A binder for this site on an archaeal antibiotic biosynthesis monooxygenase faces a mixed chemical problem: it must cover a hydrophobic surface, formed by helices and strands and rich in aromatic side chains, while accommodating the charged and polar residues around it. The binder here is a three-helix miniprotein of 89 residues. All structures and all gains or losses in binding come from computation, and none has been checked by experiment.

Target sequence: MINVGLYYRVKKGHEEDFEKAFQGVINFLKTFPGFIDAKLYRRVDDPQEYLIYSEWDSLDAFRRFISSREYKDTTEYGKSILEGMPKHKVLQEINT

Starting binder, the first lead: SVEELRERARELLKRVVDLMVKANNPAAAFFIFMMLSMLIAGIAQAPISEEEKKRYFRKMLKFLEQMYEFWKKKAEEEAKKEAEEKKNN

Co-folded model of the target and the binder:
């Protein structure tokens, strides 16, 4: 099981659209194998900043994804459109 | 074929993302691009039958068509709003 954490900064006035987009995609993803869950967090002292924390069932699937055409598409698009792309971290739960 | 459906999903996803950016939602666009791209690659590479892959891709294409229509409308609304603001300035 792996966890992916992503920080997003949403333009003022577009927070509701972002939240609705998140919920629609997560509801859809739950209907496919390999996706476990995701939660959306809003920063208390900066309400334009969000964290998405998602869970997936395979590190190997993620490694294959970053070698895929699909991943290349996302990185190329991000470079062309977004200054300061959201950072992501791939995490693994440790015994706590 | 599975590869034809995969390519159609990639292309439609890119169109949806472009509309989301035009609707002034680049953060949501990137989130959706990353998550659904991961799903497309995951389906293509999963140890499941070709018939199951086709079923998953058809399900995804239906969802993407719904997203396309929704975000197309949002982008049109944003364009109208910007045009009206130009007239008032």
């Amino acid at each position: 099981m792996i966890n992916v954490g992503l920080y997003y900064r949403v333009k003022k006035g577009h927070e509701e659209d972002f939240e609705k987009a998140f919920q629609g995609v997560i509801n859809f993803l739950k209907t496919f194998p390999g996706f476990i869950d995701a939660k959306l967090y809003r920063r208390v002292d900066d309400p334009q900043e969000y964290l998405i924390y998602s869970e997936w069932d395979s590190l190997d699937a993620f490694r294959r994804f970053i070698s895929s055409r699909e991943y290349k598409d996302t990185t190329e698009y991000g470079k062309s459109i977004l200054e300061g792309m959201p950072k992501h971290k791939v995490l693994q739960e440790i015994n706590t | 074929s599975v590869e034809e459906l995969r390519e159609r999903a990639r292309e439609l996803l890119k169109r949806v993302v472009d509309l989301m950016v035009k609707a002034n939602n680049p953060a949501a666009a990137f989130f959706i691009f990353m998550m659904l791209s991961m799903l497309i690659a995951g389906i293509a590479q999963a140890p499941i039958s070709e018939e199951e892959k086709k079923r998953y891709f058809r399900k995804m294409l239906k969802f993407l068509e719904q997203m396309y229509e929704f975000w197309k409308k949002k982008a049109e609304e944003e364009a109208k709003k910007e045009a009206e603001e130009k007239k008032n300035n």

## Variant 1: F30D

Q: Phe30, on binder helix 2, lies against the target's Gly78, Leu82, Met85 and Pro86. What happens when it becomes aspartate?

A: The mutation is predicted to be deleterious, and the starting design stays. The variant cannot be placed reliably on the target. Probably a small, charged group is a poor substitute for a ring in such nonpolar surroundings.

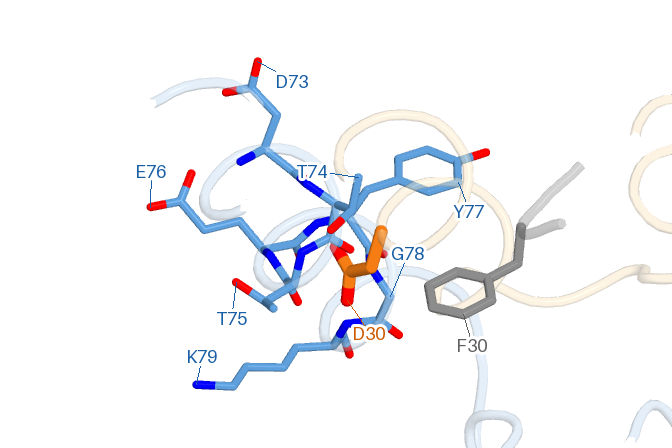
F30D overlaid on the earlier pose near target Thr74, Tyr77 and Gly78, with the old side chain gray, the new one orange and target residues blue. These views use one predicted model apiece and draw its polar contacts as dashes; the description keeps to bonds found in a majority of the models.

## Variant 2: L39D/K59E

Q: Leu39 on helix 2 touches target Phe28, Leu29 and Phe32, while Lys59 on helix 3 meets both rings and hydrogen-bonds to target Thr31. How do two acids fare here?

A: The pair is predicted to be deleterious and is dropped. No dependable binding arrangement emerges. Carboxylates likely suit this oily patch poorly, though their separate effects are unknown.

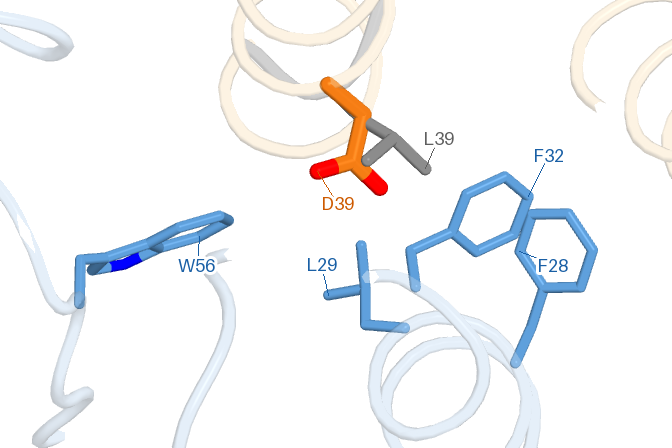
L39D overlaid on the earlier pose, with target Phe28, Leu29, Phe32 and Trp56.

## Variant 3: F63Q

Q: Phe63 on helix 3 rests against target Phe28. What does glutamine do in its place?

A: The prediction is neutral, so the current lead keeps Phe63. Glutamine still reaches target Phe28, and binder Met35 picks up target Trp56. A ring appears optional here.

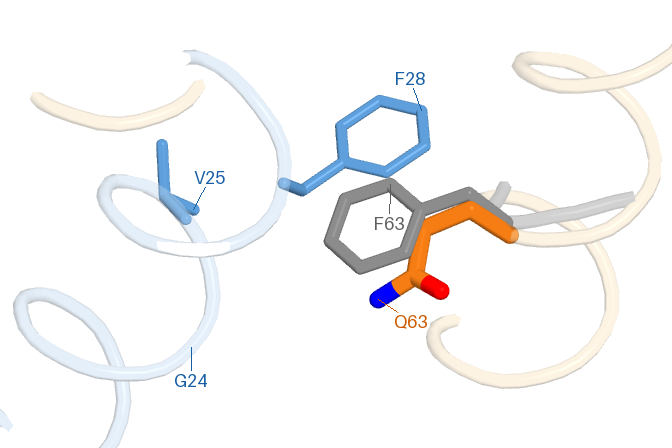
F63Q beside target Gly24, Val25 and Phe28.

## Variant 4: Y56V

Q: Tyr56, also on helix 3, covers target Phe32 and Pro33. What follows from shrinking it to valine?

A: This too is predicted to be neutral and is not adopted. Valine retains the contact with Phe32 but not Pro33, suggesting that the latter contributes little.

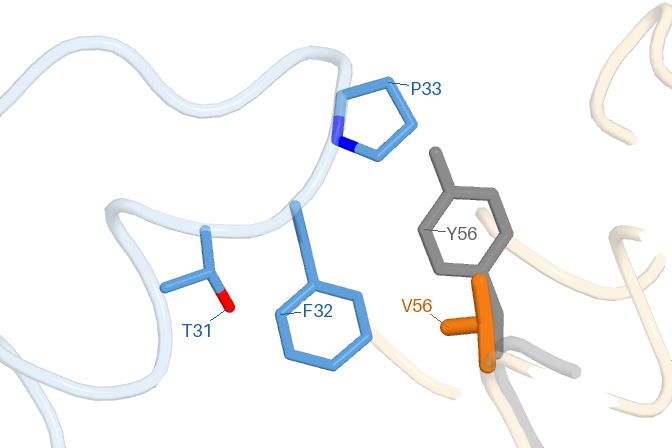
Y56V with target Thr31, Phe32 and Pro33.

## Variant 5: V17A

Q: Val17 on helix 1 leans on target Tyr77. How does alanine compare?

A: It is predicted to be strongly beneficial, and the variant becomes the current lead. Ala17 still touches Tyr77, which now hydrogen-bonds to the binder backbone at Ala17 and Asp18. Binder Lys14 trades its salt bridge with target Asp73 for contact with Tyr77, binder Val21 leaves that ring, and binder Met34 reaches target Leu6. The smaller side chain plausibly lets the tyrosine settle closer to the helix.

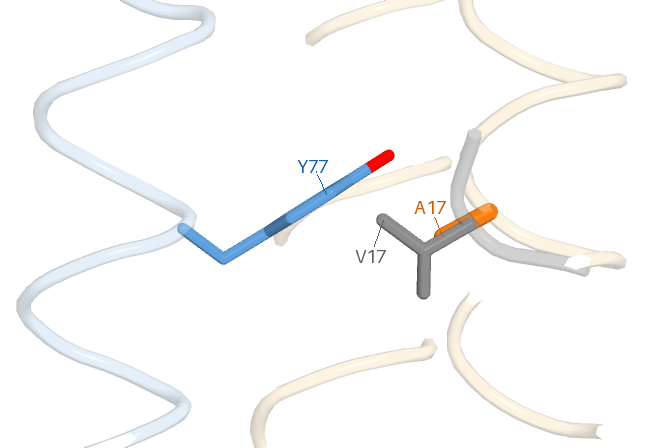
V17A next to target Tyr77.

## Variant 6: N25D/F33I

Q: Asn25, in the loop before helix 2, hydrogen-bonds to target Asp17, and Phe33 on that helix contacts target Asp73, Thr74 and Tyr77. What if they become aspartate and isoleucine?

A: A strongly deleterious effect is predicted, and neither is kept. Binder Asp25 only grazes target Phe18, and Ile33 holds only Tyr77. Binder Ala27 also loses target Val10 and Phe18. Repulsion between the aspartates, loss of the flat ring, or both could be responsible.

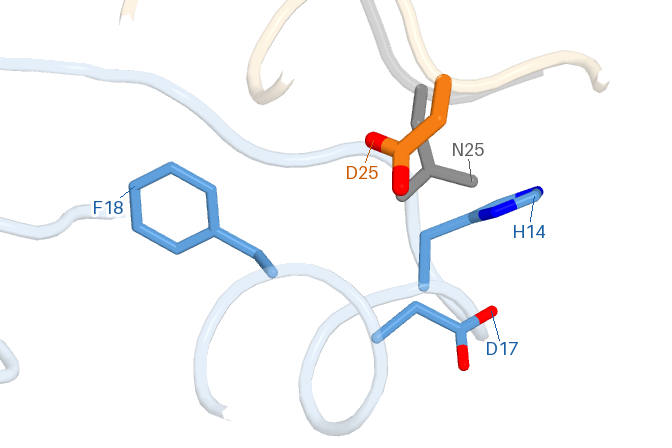
N25D with target His14, Asp17 and Phe18.

## Variant 7: F33Y/Q45R

Q: Binder Phe33 sits against target Asp73, Thr74 and Tyr77, and Gln45, late in helix 2, touches target Arg64. What do tyrosine and arginine bring?

A: Together they are predicted to be deleterious, leaving the current lead unchanged. Tyr33 keeps the same partners, while Arg45 adds a hydrogen bond to the Arg64 backbone and contact with target Ser68. These contacts do not explain the decline, though an unsatisfied hydroxyl or neighboring positive charges might.

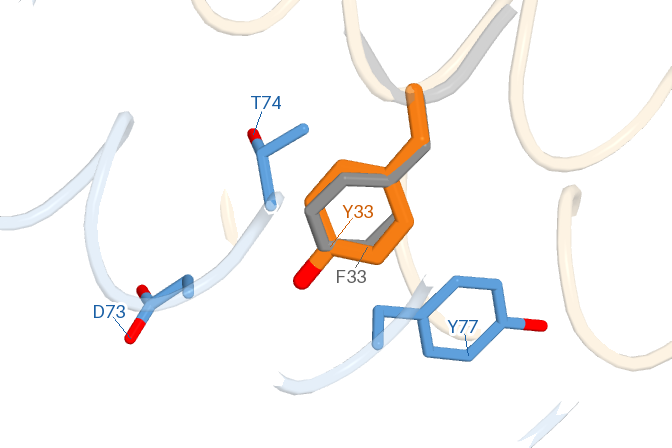
F33Y against target Asp73, Thr74 and Tyr77.

## Variant 8: K59M

Q: Binder Lys59 runs along target Phe28 and Phe32 and hydrogen-bonds to Thr31. What is the effect of uncharged methionine?

A: The computed effect is deleterious, so lysine stays. Met59 touches only Phe32. Lysine may fit better because it combines a hydrocarbon stem for the rings with a tip that donates hydrogen bonds.

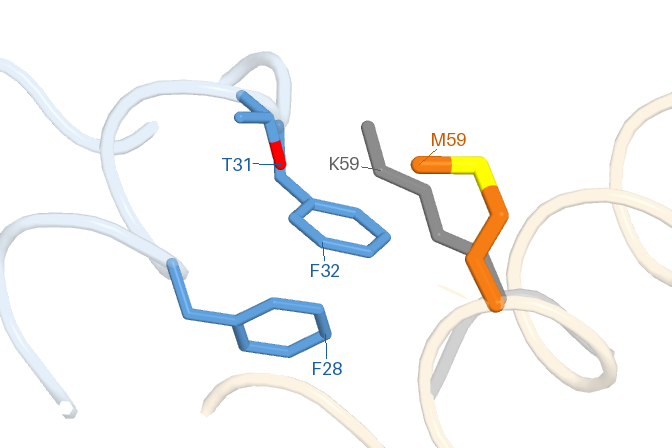
K59M near target Phe28, Thr31 and Phe32.

## Variant 9: A23M

Q: Ala23, at the end of helix 1, only brushes target His14. How does the longer methionine fare?

A: It is predicted to be strongly deleterious and is discarded. Met23 makes no more contact than alanine, while binder Asn24 gains a backbone hydrogen bond to His14 and binder Ala27 loses target Phe18. These small shifts hardly account for the result; crowding within the binder is one possibility.

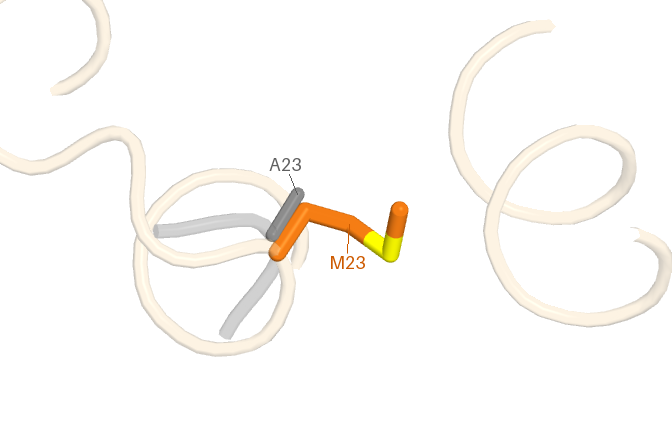
A23M, with no target residue close enough to show.

## Variant 10: L39A

Q: Binder Leu39 contacts target Phe28, Leu29 and Phe32. What happens when it is trimmed to alanine?

A: The mutation is predicted to be beneficial and joins V17A in the current lead. Ala39 scarcely reaches the target, and binder Lys59 loses its bond to the target's Thr31 backbone. However, binder Met35 gains target Phe35, binder Leu36 gains Leu29, and binder Asn25 hydrogen-bonds to target His14. Less bulk may let the rest of helix 2 seat better, provided no charge is introduced.

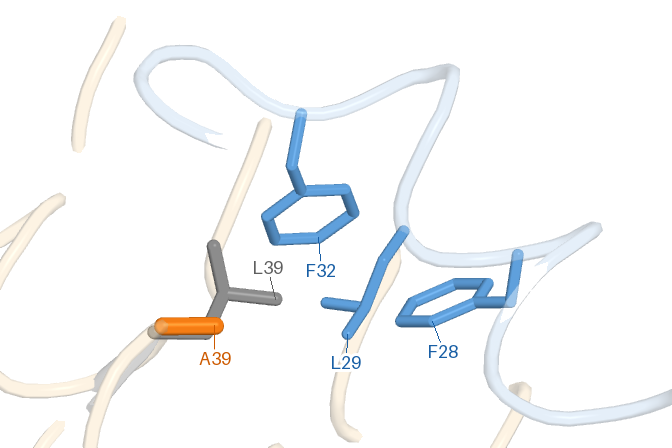
L39A facing target Phe28, Leu29 and Phe32.

## Variant 11: M20A/F33H

Q: Met20 on helix 1 just skims target Ala21, and binder Phe33 meets target Asp73, Thr74 and Tyr77. What comes of alanine and histidine?

A: A beneficial effect is predicted, and both are carried forward. His33 preserves the ring's contacts and adds a hydrogen bond to Thr74. Ala20 has no lasting target contact, but binder Phe31 and Ile32 now reach Ala21. Binder Asn25 releases target Asp17 and shifts its His14 bond to that residue's backbone. The polar ring, the freed space, or both may help.

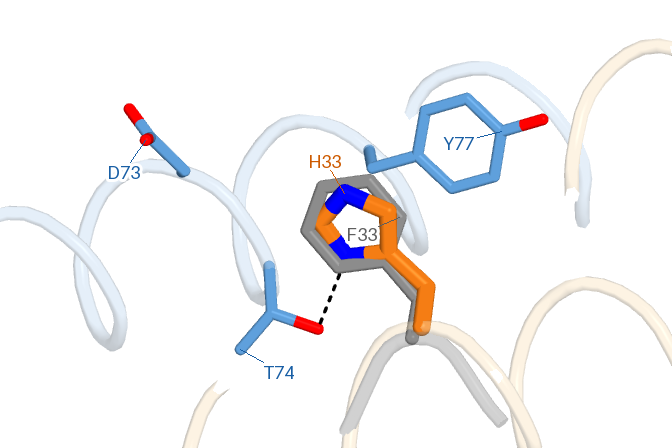
F33H with target Asp73, Thr74 and Tyr77.

## Variant 12: R6K

Q: Arg6 on helix 1 forms a salt bridge with target Glu70. How does lysine compare?

A: The swap is predicted to be neutral, and arginine remains. Lys6 forms the same bridge, so either positive side chain seems adequate.

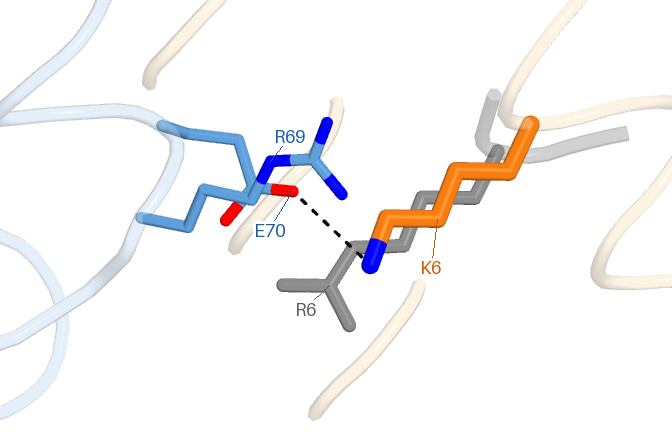
R6K beside target Arg69 and Glu70.

## Variant 13: N25H/S37V

Q: Binder Asn25 touches target His14 and hydrogen-bonds to its backbone, while Ser37 on helix 2 meets target Glu70 and Thr74. What do histidine and valine change?

A: The combination is predicted to be deleterious and is set aside. His25 hydrogen-bonds to target Asp17 instead, and Val37 keeps serine's partners. Binder Ala28 and Phe31 lose target Phe18 and Ala21, respectively. The larger residue may disturb the loop, or valine may suit its polar neighbors less well.

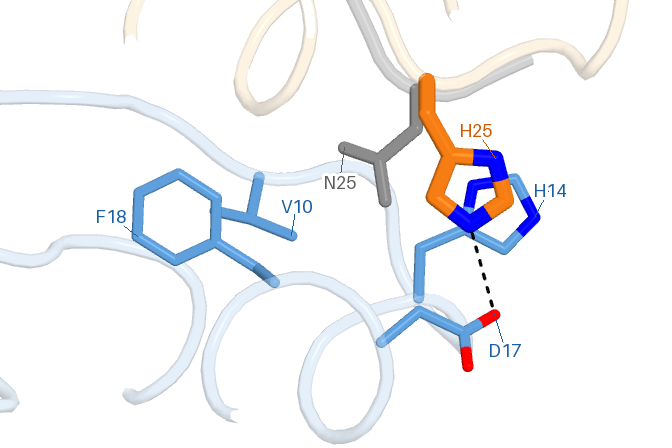
N25H among target Val10, His14, Asp17 and Phe18.

## Variant 14: A23L

Q: Binder Ala23 still makes only glancing contact with target His14. What does leucine do here?

A: The prediction is strongly deleterious, so alanine is retained. The Leu23 backbone hydrogen-bonds to His14, but binder Asn24 loses its own bond there, and binder Arg10 loses its salt bridge to target Glu70. Since methionine fares similarly, bulk here probably distorts the turn into helix 2.

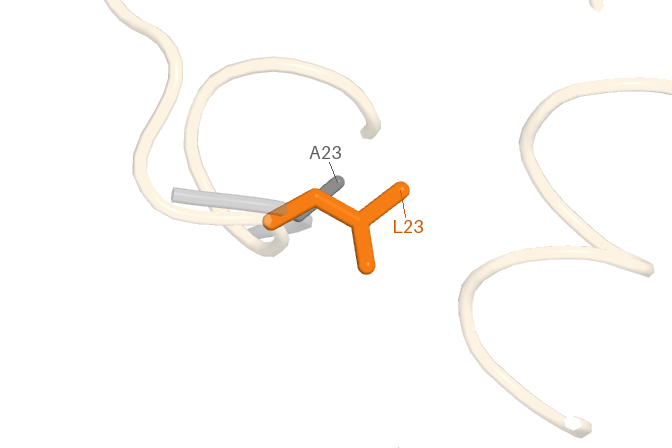
A23L, with no target residue near enough to be drawn.

## Variant 15: E3Q

Q: Glu3, early in helix 1, makes a salt bridge with target Arg69. What if glutamine removes its charge?

A: The modelled effect is neutral, and the current lead stands. Gln3 has no persistent target contact, suggesting that this ion pair is worth little, as is common near solvent.

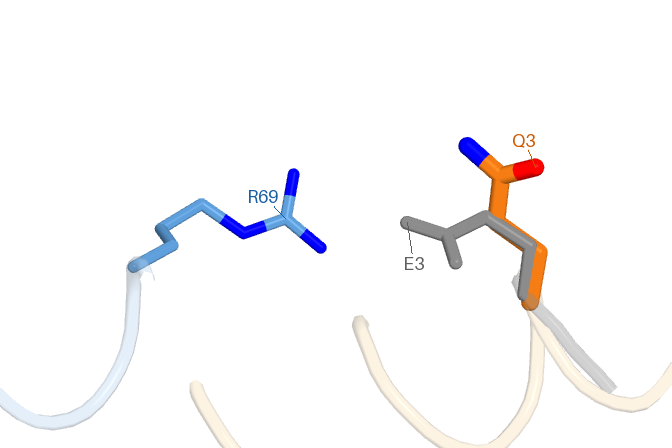
E3Q near target Arg69.

## Variant 16: M35L

Q: Met35, in the middle of helix 2, reaches target Leu29 and Trp56. How does leucine perform?

A: It is predicted to be deleterious, and methionine stays. Leu35 touches target Val25 instead, and binder Ile32 loses target Ala21. The shorter, branched side chain apparently cannot reach as deeply.

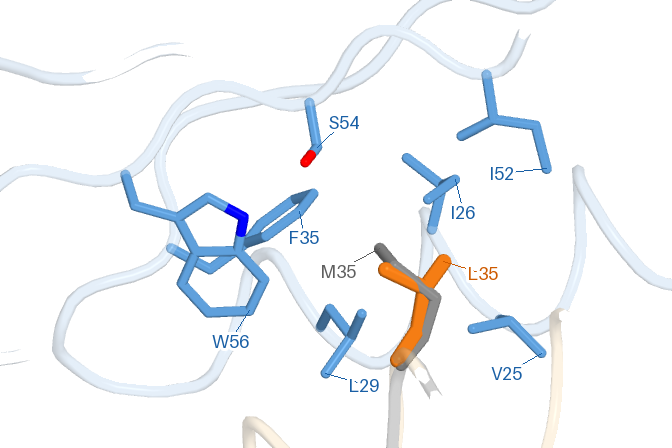
M35L with target residues including Val25, Leu29 and Trp56.

## What the target asks of a binder

The best design overall is variant 11, carrying V17A/M20A/F33H/L39A. It is predicted to bind far better than the start, and its interface is modelled with confidence.

Final sequence: SVEELRERARELLKRVADLAVKANNPAAAFFIHMMLSMAIAGIAQAPISEEEKKRYFRKMLKFLEQMYEFWKKKAEEEAKKEAEEKKNN

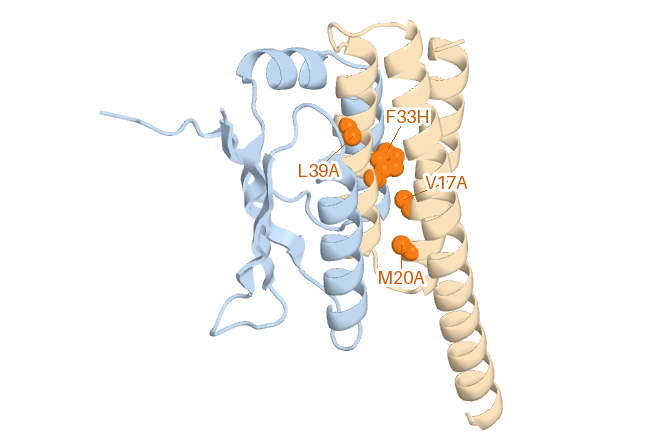
The final complex, with the target pale blue, the binder pale orange and the side chains of V17A/M20A/F33H/L39A as orange spheres.

The predictions favor a hydrophobic face on binder helix 2, where Phe30, Phe31, Met34, Met35 and Met38 form the heart of the modelled interface. Of these, only positions 30 and 35 are varied, and they prefer a nonpolar ring to an acid and flexible methionine to leucine. Around this core, small side chains do well: alanine at 17 against target Tyr77, at 23 before the loop, and at 39 beside target Leu29 and Phe32. Binder His33, hydrogen-bonded to target Thr74, is favored together with Ala20, and lysine is preferred at 59. Binder positions 3, 6, 56 and 63 tolerate the mutations tried.

The predictions argue against bulk at binder position 23, an acid at 30, and paired acids at 39 and 59. Replacing binder Asn25, or putting isoleucine or tyrosine at 33, also looks unfavorable, although that evidence comes only from double mutations.